# Mutating a nanobody against a putative secreted protein from Edaphobacter aggregans

Our target was a putative secreted protein from Edaphobacter aggregans, or possibly one domain of it, with this sequence: MIELDEAAAGRPVTMQVGERVRITLPENRTTGYRWQVGGDCAGILAVEDDEAKPGSGVPGAGGERVWVFAAKAEGRCELRFESVRAWEKSSTGKTASFPVAVMKG

The binder was a nanobody that began as: EVQLVESGGGLVQPGGSLRLSCAASGYTVRYSTNGWYRQAPGKGREFVAAIDNDGDTGYADSVKGRFTISRDNSKNTVYLQMNSLRAEDTAVYYCAASALSGYNFDYWGQGTQVTVSS

Predicted complex (target, then binder):
Amino acid sequence: MIELDEAAAGRPVTMQVGERVRITLPENRTTGYRWQVGGDCAGILAVEDDEAKPGSGVPGAGGERVWVFAAKAEGRCELRFESVRAWEKSSTGKTASFPVAVMKG
Amino acid sequence: EVQLVESGGGLVQPGGSLRLSCAASGYTVRYSTNGWYRQAPGKGREFVAAIDNDGDTGYADSVKGRFTISRDNSKNTVYLQMNSLRAEDTAVYYCAASALSGYNFDYWGQGTQVTVSS
């Protein structure tokens, strides 16, 4: 299992078919902003899990959002995360992108 | 190998109700954004409703208060409950899905006809 966070954004990730990556990004759901996943990874990666983890309850502490993706096929693509309000194009400009290369192994 | 299969369309009188179903395979509805679009003859494809991975919903203004999108994650199925149907709702209804949890729909079904006739 490959583990990535916001600090790893922009760095290429190499995977083999059958390998998994867990991506954790900060998300304060009380603001109404949620990470949405885009890019061109359909058919190369599949979502296996998507979980919101609330904050600890400490003032100023936000939560996290955690995805697990499985590499299903060879190819190159980019996972693009954008923090938006649901059904709106209102964005804070927060993004995180992960270039991915999946090899046959 | 993603497949979306719509069912539940048919002929109905104005003011009537229909429930559309979209049976999905090849991906998990719970982790995806799913939606319904429609296309009347001679018109472009029009957004109707969507439900994202968080369960948040959005609707076209023309259907708010009359249509309800829902999902059953255990059956990997998305529904559209259509109430108070009008002649203007006559169209082919298409199920759509994002392979990831975004708002760009990658997969489409073949459509099911809904006809609301006088």

The site on the target lay mostly on strands and loops. It included a hydrophobic patch around Val37 and Phe69, an acidic stretch from Glu48 to Asp50, the basic pair Arg29 and Arg34, and a loop bearing Trp87.

Every structure and binding effect here was computed, and none was measured at the bench. Residues were numbered sequentially along each chain, without an antibody scheme. Each design was made from the best one so far, the baseline, and compared with it.

## 1. D52Y

We began in CDR2, where D52Y replaced an aspartate resting against the target's Trp87. As a result, predicted affinity decreased. The variant could not be placed reliably on the target, so we could only infer that this spot preferred a short, polar side chain.

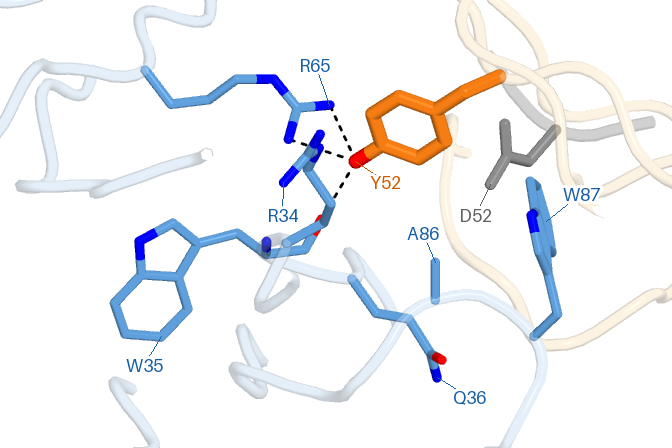
D52Y, with the old side chain in gray, the new one in orange, and target residues including Arg34, Gln36 and Trp87 in blue. Dashes in these pictures mark polar contacts in a single prediction; the text follows the consensus of the predictions, so the two can differ.

## 2. Y103P

In CDR3, Y103P replaced a tyrosine that hydrogen-bonded to target Gln36 and lay against both Gln36 and Trp87. This variant was predicted to perform worse than the baseline. No dependable binding arrangement emerged. Proline lacks the aromatic ring and hydroxyl, and it may also have bent the loop.

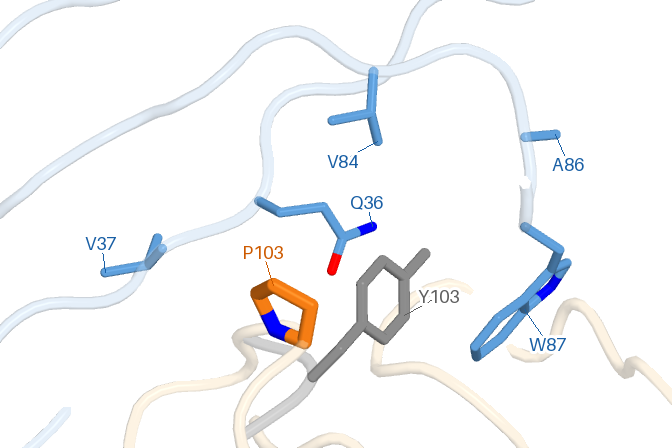
Y103P beside target Gln36, Ala86 and Trp87.

## 3. S101L

S101L enlarged a CDR3 serine that only grazed target Gln36, Val37, Asp50 and Trp67. Our calculations indicated that it disfavored complex formation. The nanobody's placement became uncertain, perhaps because leucine needed more room than was available.

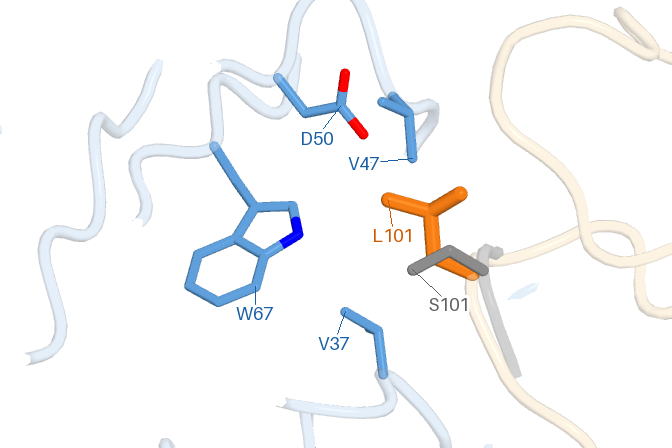
S101L near target Val37, Val47, Asp50 and Trp67.

## 4. D56M+L100F

Next came a pair, D56M+L100F. The nanobody's Asp56, in CDR2, had formed a salt bridge with target Arg34, while Leu100, in CDR3, touched target Val37 and Phe69. With these mutations, predicted affinity increased, and this design became the baseline.

Met56 traded the salt bridge for contact with target Ala86. Phe100 kept leucine's partners and also reached target Cys41, Ala42, Leu45, Val47 and Leu79, while the neighboring Ser101 gained a hydrogen bond to the backbone of target Val37. The ring plausibly filled the hydrophobic patch better, although we could not credit either mutation alone.

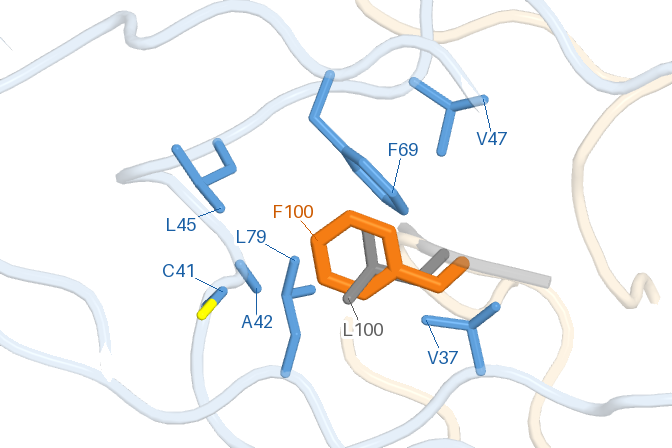
L100F among target Val37, Cys41, Ala42, Leu45, Val47, Phe69 and Leu79.

## 5. F100T

F100T put threonine in place of the ring spanning that patch. The variant performed far worse than the baseline in the predictions, with no trustworthy fit to the target. A small, partly polar side chain probably could not cover so much nonpolar surface.

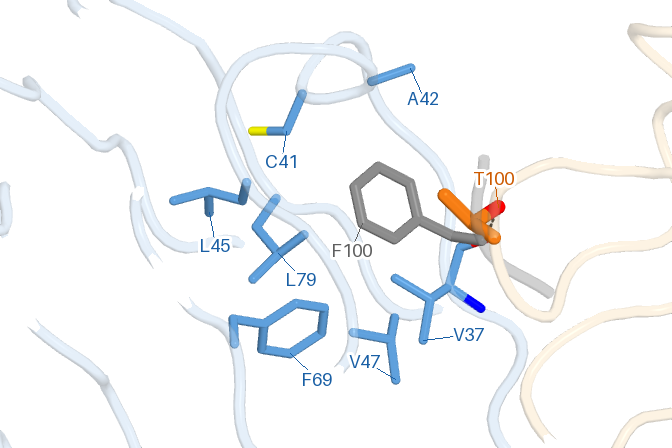
F100T with target residues including Val37, Leu45 and Phe69.

## 6. S101L

S101L then came up on the new baseline, where the serine hydrogen-bonded to target Gln36 and, through both backbone and side chain, to the backbone of Val37. Our calculations indicated that the mutation strongly disfavored complex formation. The bound geometry was unresolved, but leucine would lose the hydroxyl and might crowd the closely paired backbones.

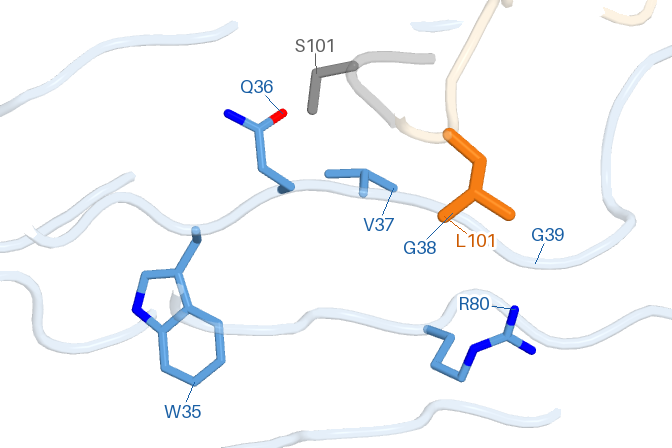
S101L laid onto the earlier design's pose, near target Gln36, Val37 and Gly38.

## 7. Y31N+D54L

Y31N+D54L altered two loops. In CDR1, Tyr31 had lain along target Val47 through Asp50, hydrogen-bonding to the Glu48 backbone. In CDR2, Asp54 had formed salt bridges with target Arg29 and Arg34. As a result of the pair, predicted affinity fell sharply. No reliable complex emerged, and the loss of the ring, the charge or both could have been responsible.

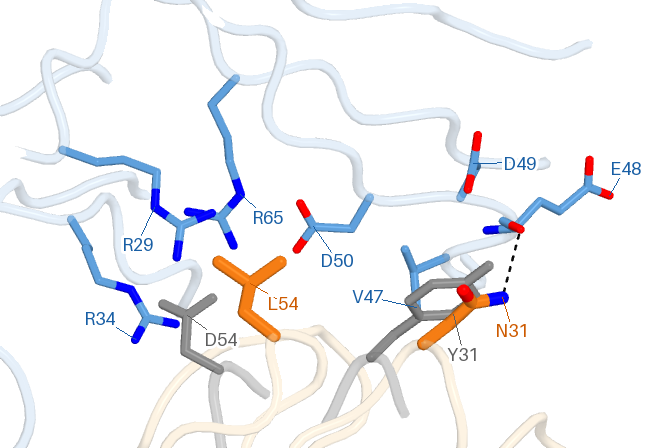
Y31N+D54L with target Arg29, Arg34 and Val47 through Asp50.

## 8. G102K

G102K added a side chain to a CDR3 glycine whose backbone hydrogen-bonded to that of target Val37. This variant was predicted to outperform the baseline and was carried forward. Lys102 kept the backbone bond, leaned on target Gly38 and formed a salt bridge with Glu82. Its length and positive charge likely let it reach that carboxylate without disturbing the backbone pairing.

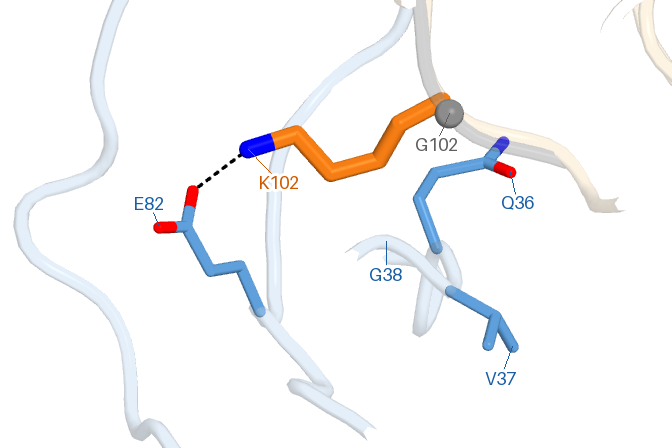
G102K beside target Val37, Gly38 and Glu82.

## 9. F100L+K102S

F100L+K102S changed both the phenylalanine in the hydrophobic patch and the lysine paired with target Glu82. By our calculations, the combination strongly disfavored complex formation.

Leu100 reached only target Val37, Cys41 and Phe69, and Ser102 kept just the backbone bond. The nanobody's Ser101 lost its bond to Gln36 and its backbone pairing with Val37, while its Tyr107 replaced Ala99 against target Ala42. Thinner packing and the missing salt bridge may both have contributed.

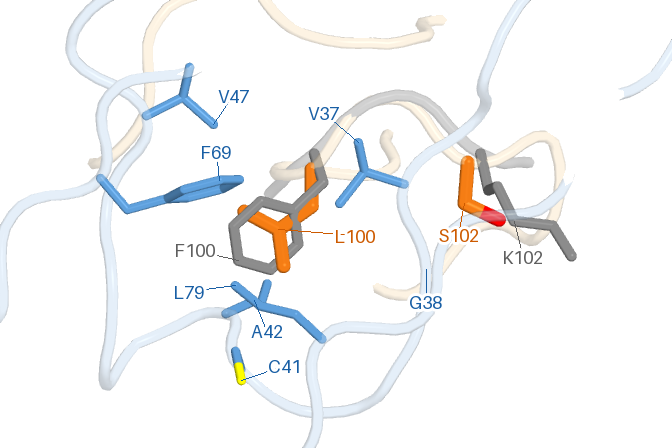
F100L+K102S with target residues including Val37, Gly38, Cys41 and Phe69.

## 10. S101D

S101D put a negative charge in place of the serine bonded to target Gln36 and Val37. With this mutation, computed affinity dropped steeply, and the nanobody had no clear placement. Polarity alone was apparently not enough: aspartate is larger than serine, and its carboxylate cannot donate a hydrogen bond.

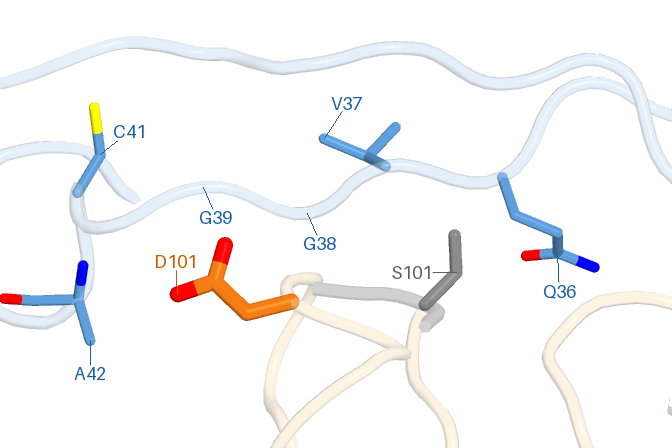
S101D laid onto the earlier design's pose, near target Gln36, Val37 and Cys41.

## 11. N53D

Back in CDR2, N53D swapped an amide for a carboxylate at a residue that hydrogen-bonded to target Gln36 and Asp50. The variant was predicted to perform far worse than the baseline. Its contacts could not be assigned with confidence. Since the shape hardly changed, the likely causes were the lost donor and repulsion from target Asp50.

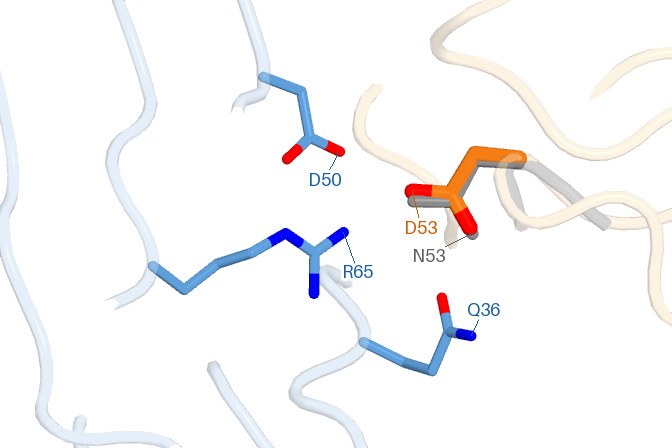
N53D laid onto the earlier design's pose, with target Gln36, Asp50 and Arg65.

## 12. S101N

S101N substituted a neutral amide for the hydroxyl beside target Gln36 and Val37. Our calculations indicated that it heavily disfavored complex formation.

Asn101 touched target Val37 and hydrogen-bonded to the backbones of Trp35 and Val37, but lacked serine's Gln36 bond and backbone-to-backbone pairing. Elsewhere, the nanobody's Asp54 gained a salt bridge with target Arg65, and its Met56 left Ala86. Together with leucine and aspartate, this suggested that a larger side chain here upset the close fit.

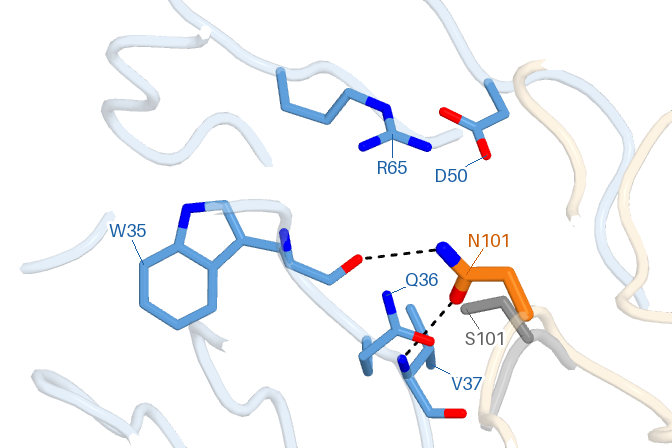
S101N beside target Trp35, Gln36 and Val37.

## 13. D52W

D52W placed a tryptophan where the nanobody's aspartate met target Trp87. As a result, predicted affinity decreased greatly. We might have imagined the rings stacking, but no credible arrangement appeared. As with tyrosine, giving up the short, polar group may have been the problem.

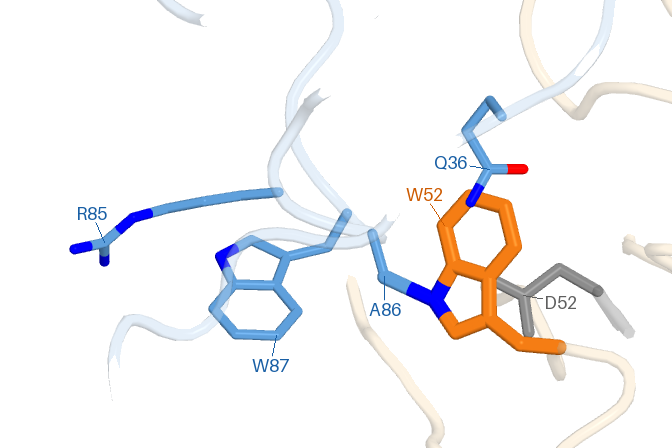
D52W near target Gln36, Arg85, Ala86 and Trp87.

## 14. G58K

G58K replaced a CDR2 glycine that only brushed target Trp87. In the predictions, this variant performed better than the baseline and took its place. Lys58 lay against Trp87, the nanobody's Tyr103 gained a hydrogen bond to target Gln36, and its Asp106 eased away from target Ala42. No new salt bridge appeared, so the benefit probably involved lysine's long chain covering the indole ring.

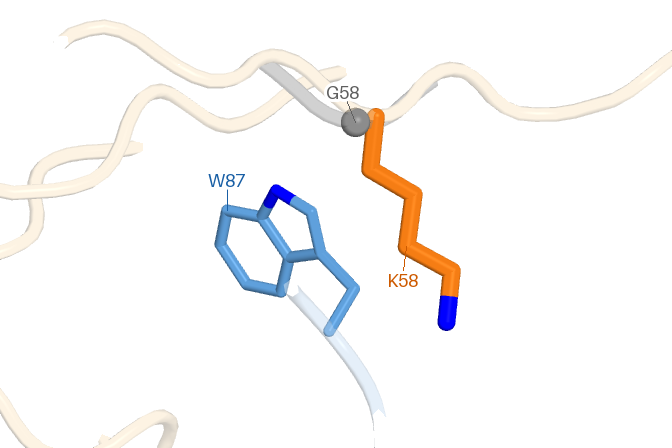
G58K beside target Trp87.

## 15. D106A

D106A trimmed that CDR3 aspartate, by then in only faint contact with target Ala42. Our calculations indicated that it was roughly neutral toward complex formation, and the baseline stayed. Ala106 made no lasting contact, consistent with a peripheral position. The nanobody's Asn53 also lost its bond to target Asp50, which the local contacts did not explain.

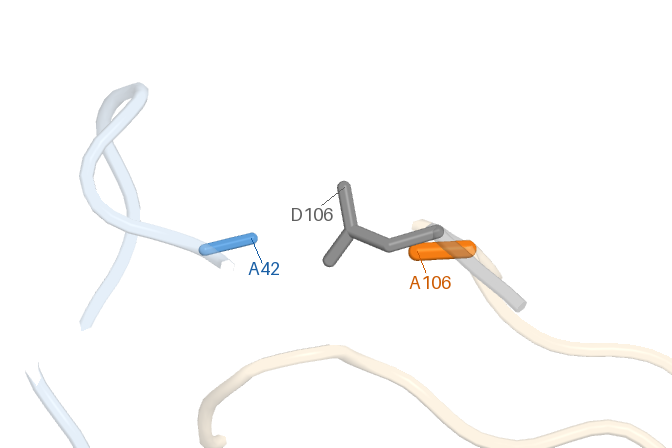
D106A near target Ala42.

## 16. D52V

D52V put a compact, branched hydrophobe in place of the aspartate against target Trp87. With it, expected affinity fell markedly, and the complex was poorly defined. Bulk alone therefore seemed unlikely to explain this position. Aspartate may have supported the shape of CDR2, though its target contacts did not reveal why it mattered.

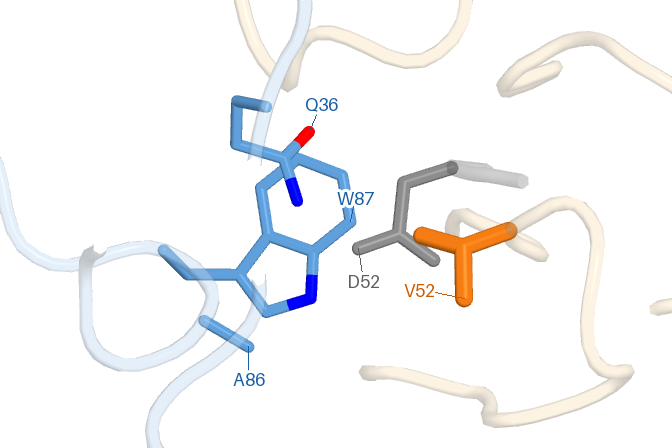
D52V with target Gln36, Ala86 and Trp87.

## What this target wanted from a binder

The best was design 14, carrying D56M+G58K+L100F+G102K. It was predicted to bind far better than the starting nanobody, with a confidently modelled interface.

Its sequence was: EVQLVESGGGLVQPGGSLRLSCAASGYTVRYSTNGWYRQAPGKGREFVAAIDNDGMTKYADSVKGRFTISRDNSKNTVYLQMNSLRAEDTAVYYCAASAFSKYNFDYWGQGTQVTVSS

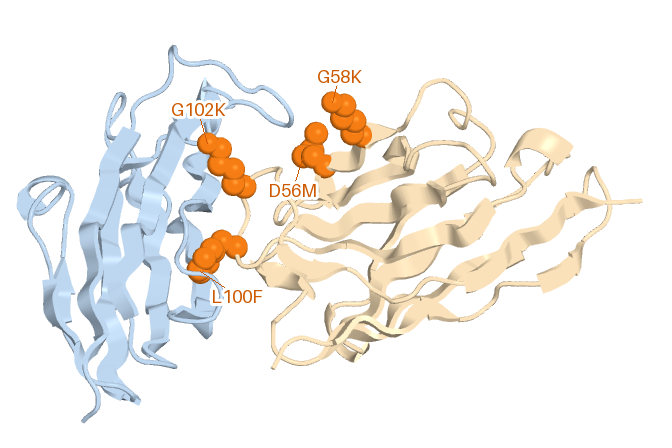
The whole final complex, with the target in pale blue, the nanobody in pale orange, and side chains that differ from the start as orange spheres.

So what did the predictions favor? In CDR3, they favored a large hydrophobic ring at 100 for the patch around target Val37 and Phe69, and a small serine at 101 for close hydrogen bonding. They also favored lysine at 102, reaching target Glu82, and tyrosine at 103 against target Gln36 and Trp87.

In CDR2, they favored Asp52 and Lys58 against target Trp87, and a neutral hydrogen-bond donor at 53 facing target Asp50. The nanobody's Tyr31 along the acidic stretch, Asp54 by the arginine pair and Met56 on target Ala86 also belonged to the favored interface, though none was tested alone.

The predictions argued against enlarging binder position 101, shrinking 100, or placing an acid at 53, proline at 103, or an aromatic or nonpolar side chain at 52. Overall, they favored added side-chain contact that left CDR3's backbone pairing with target Val37 intact.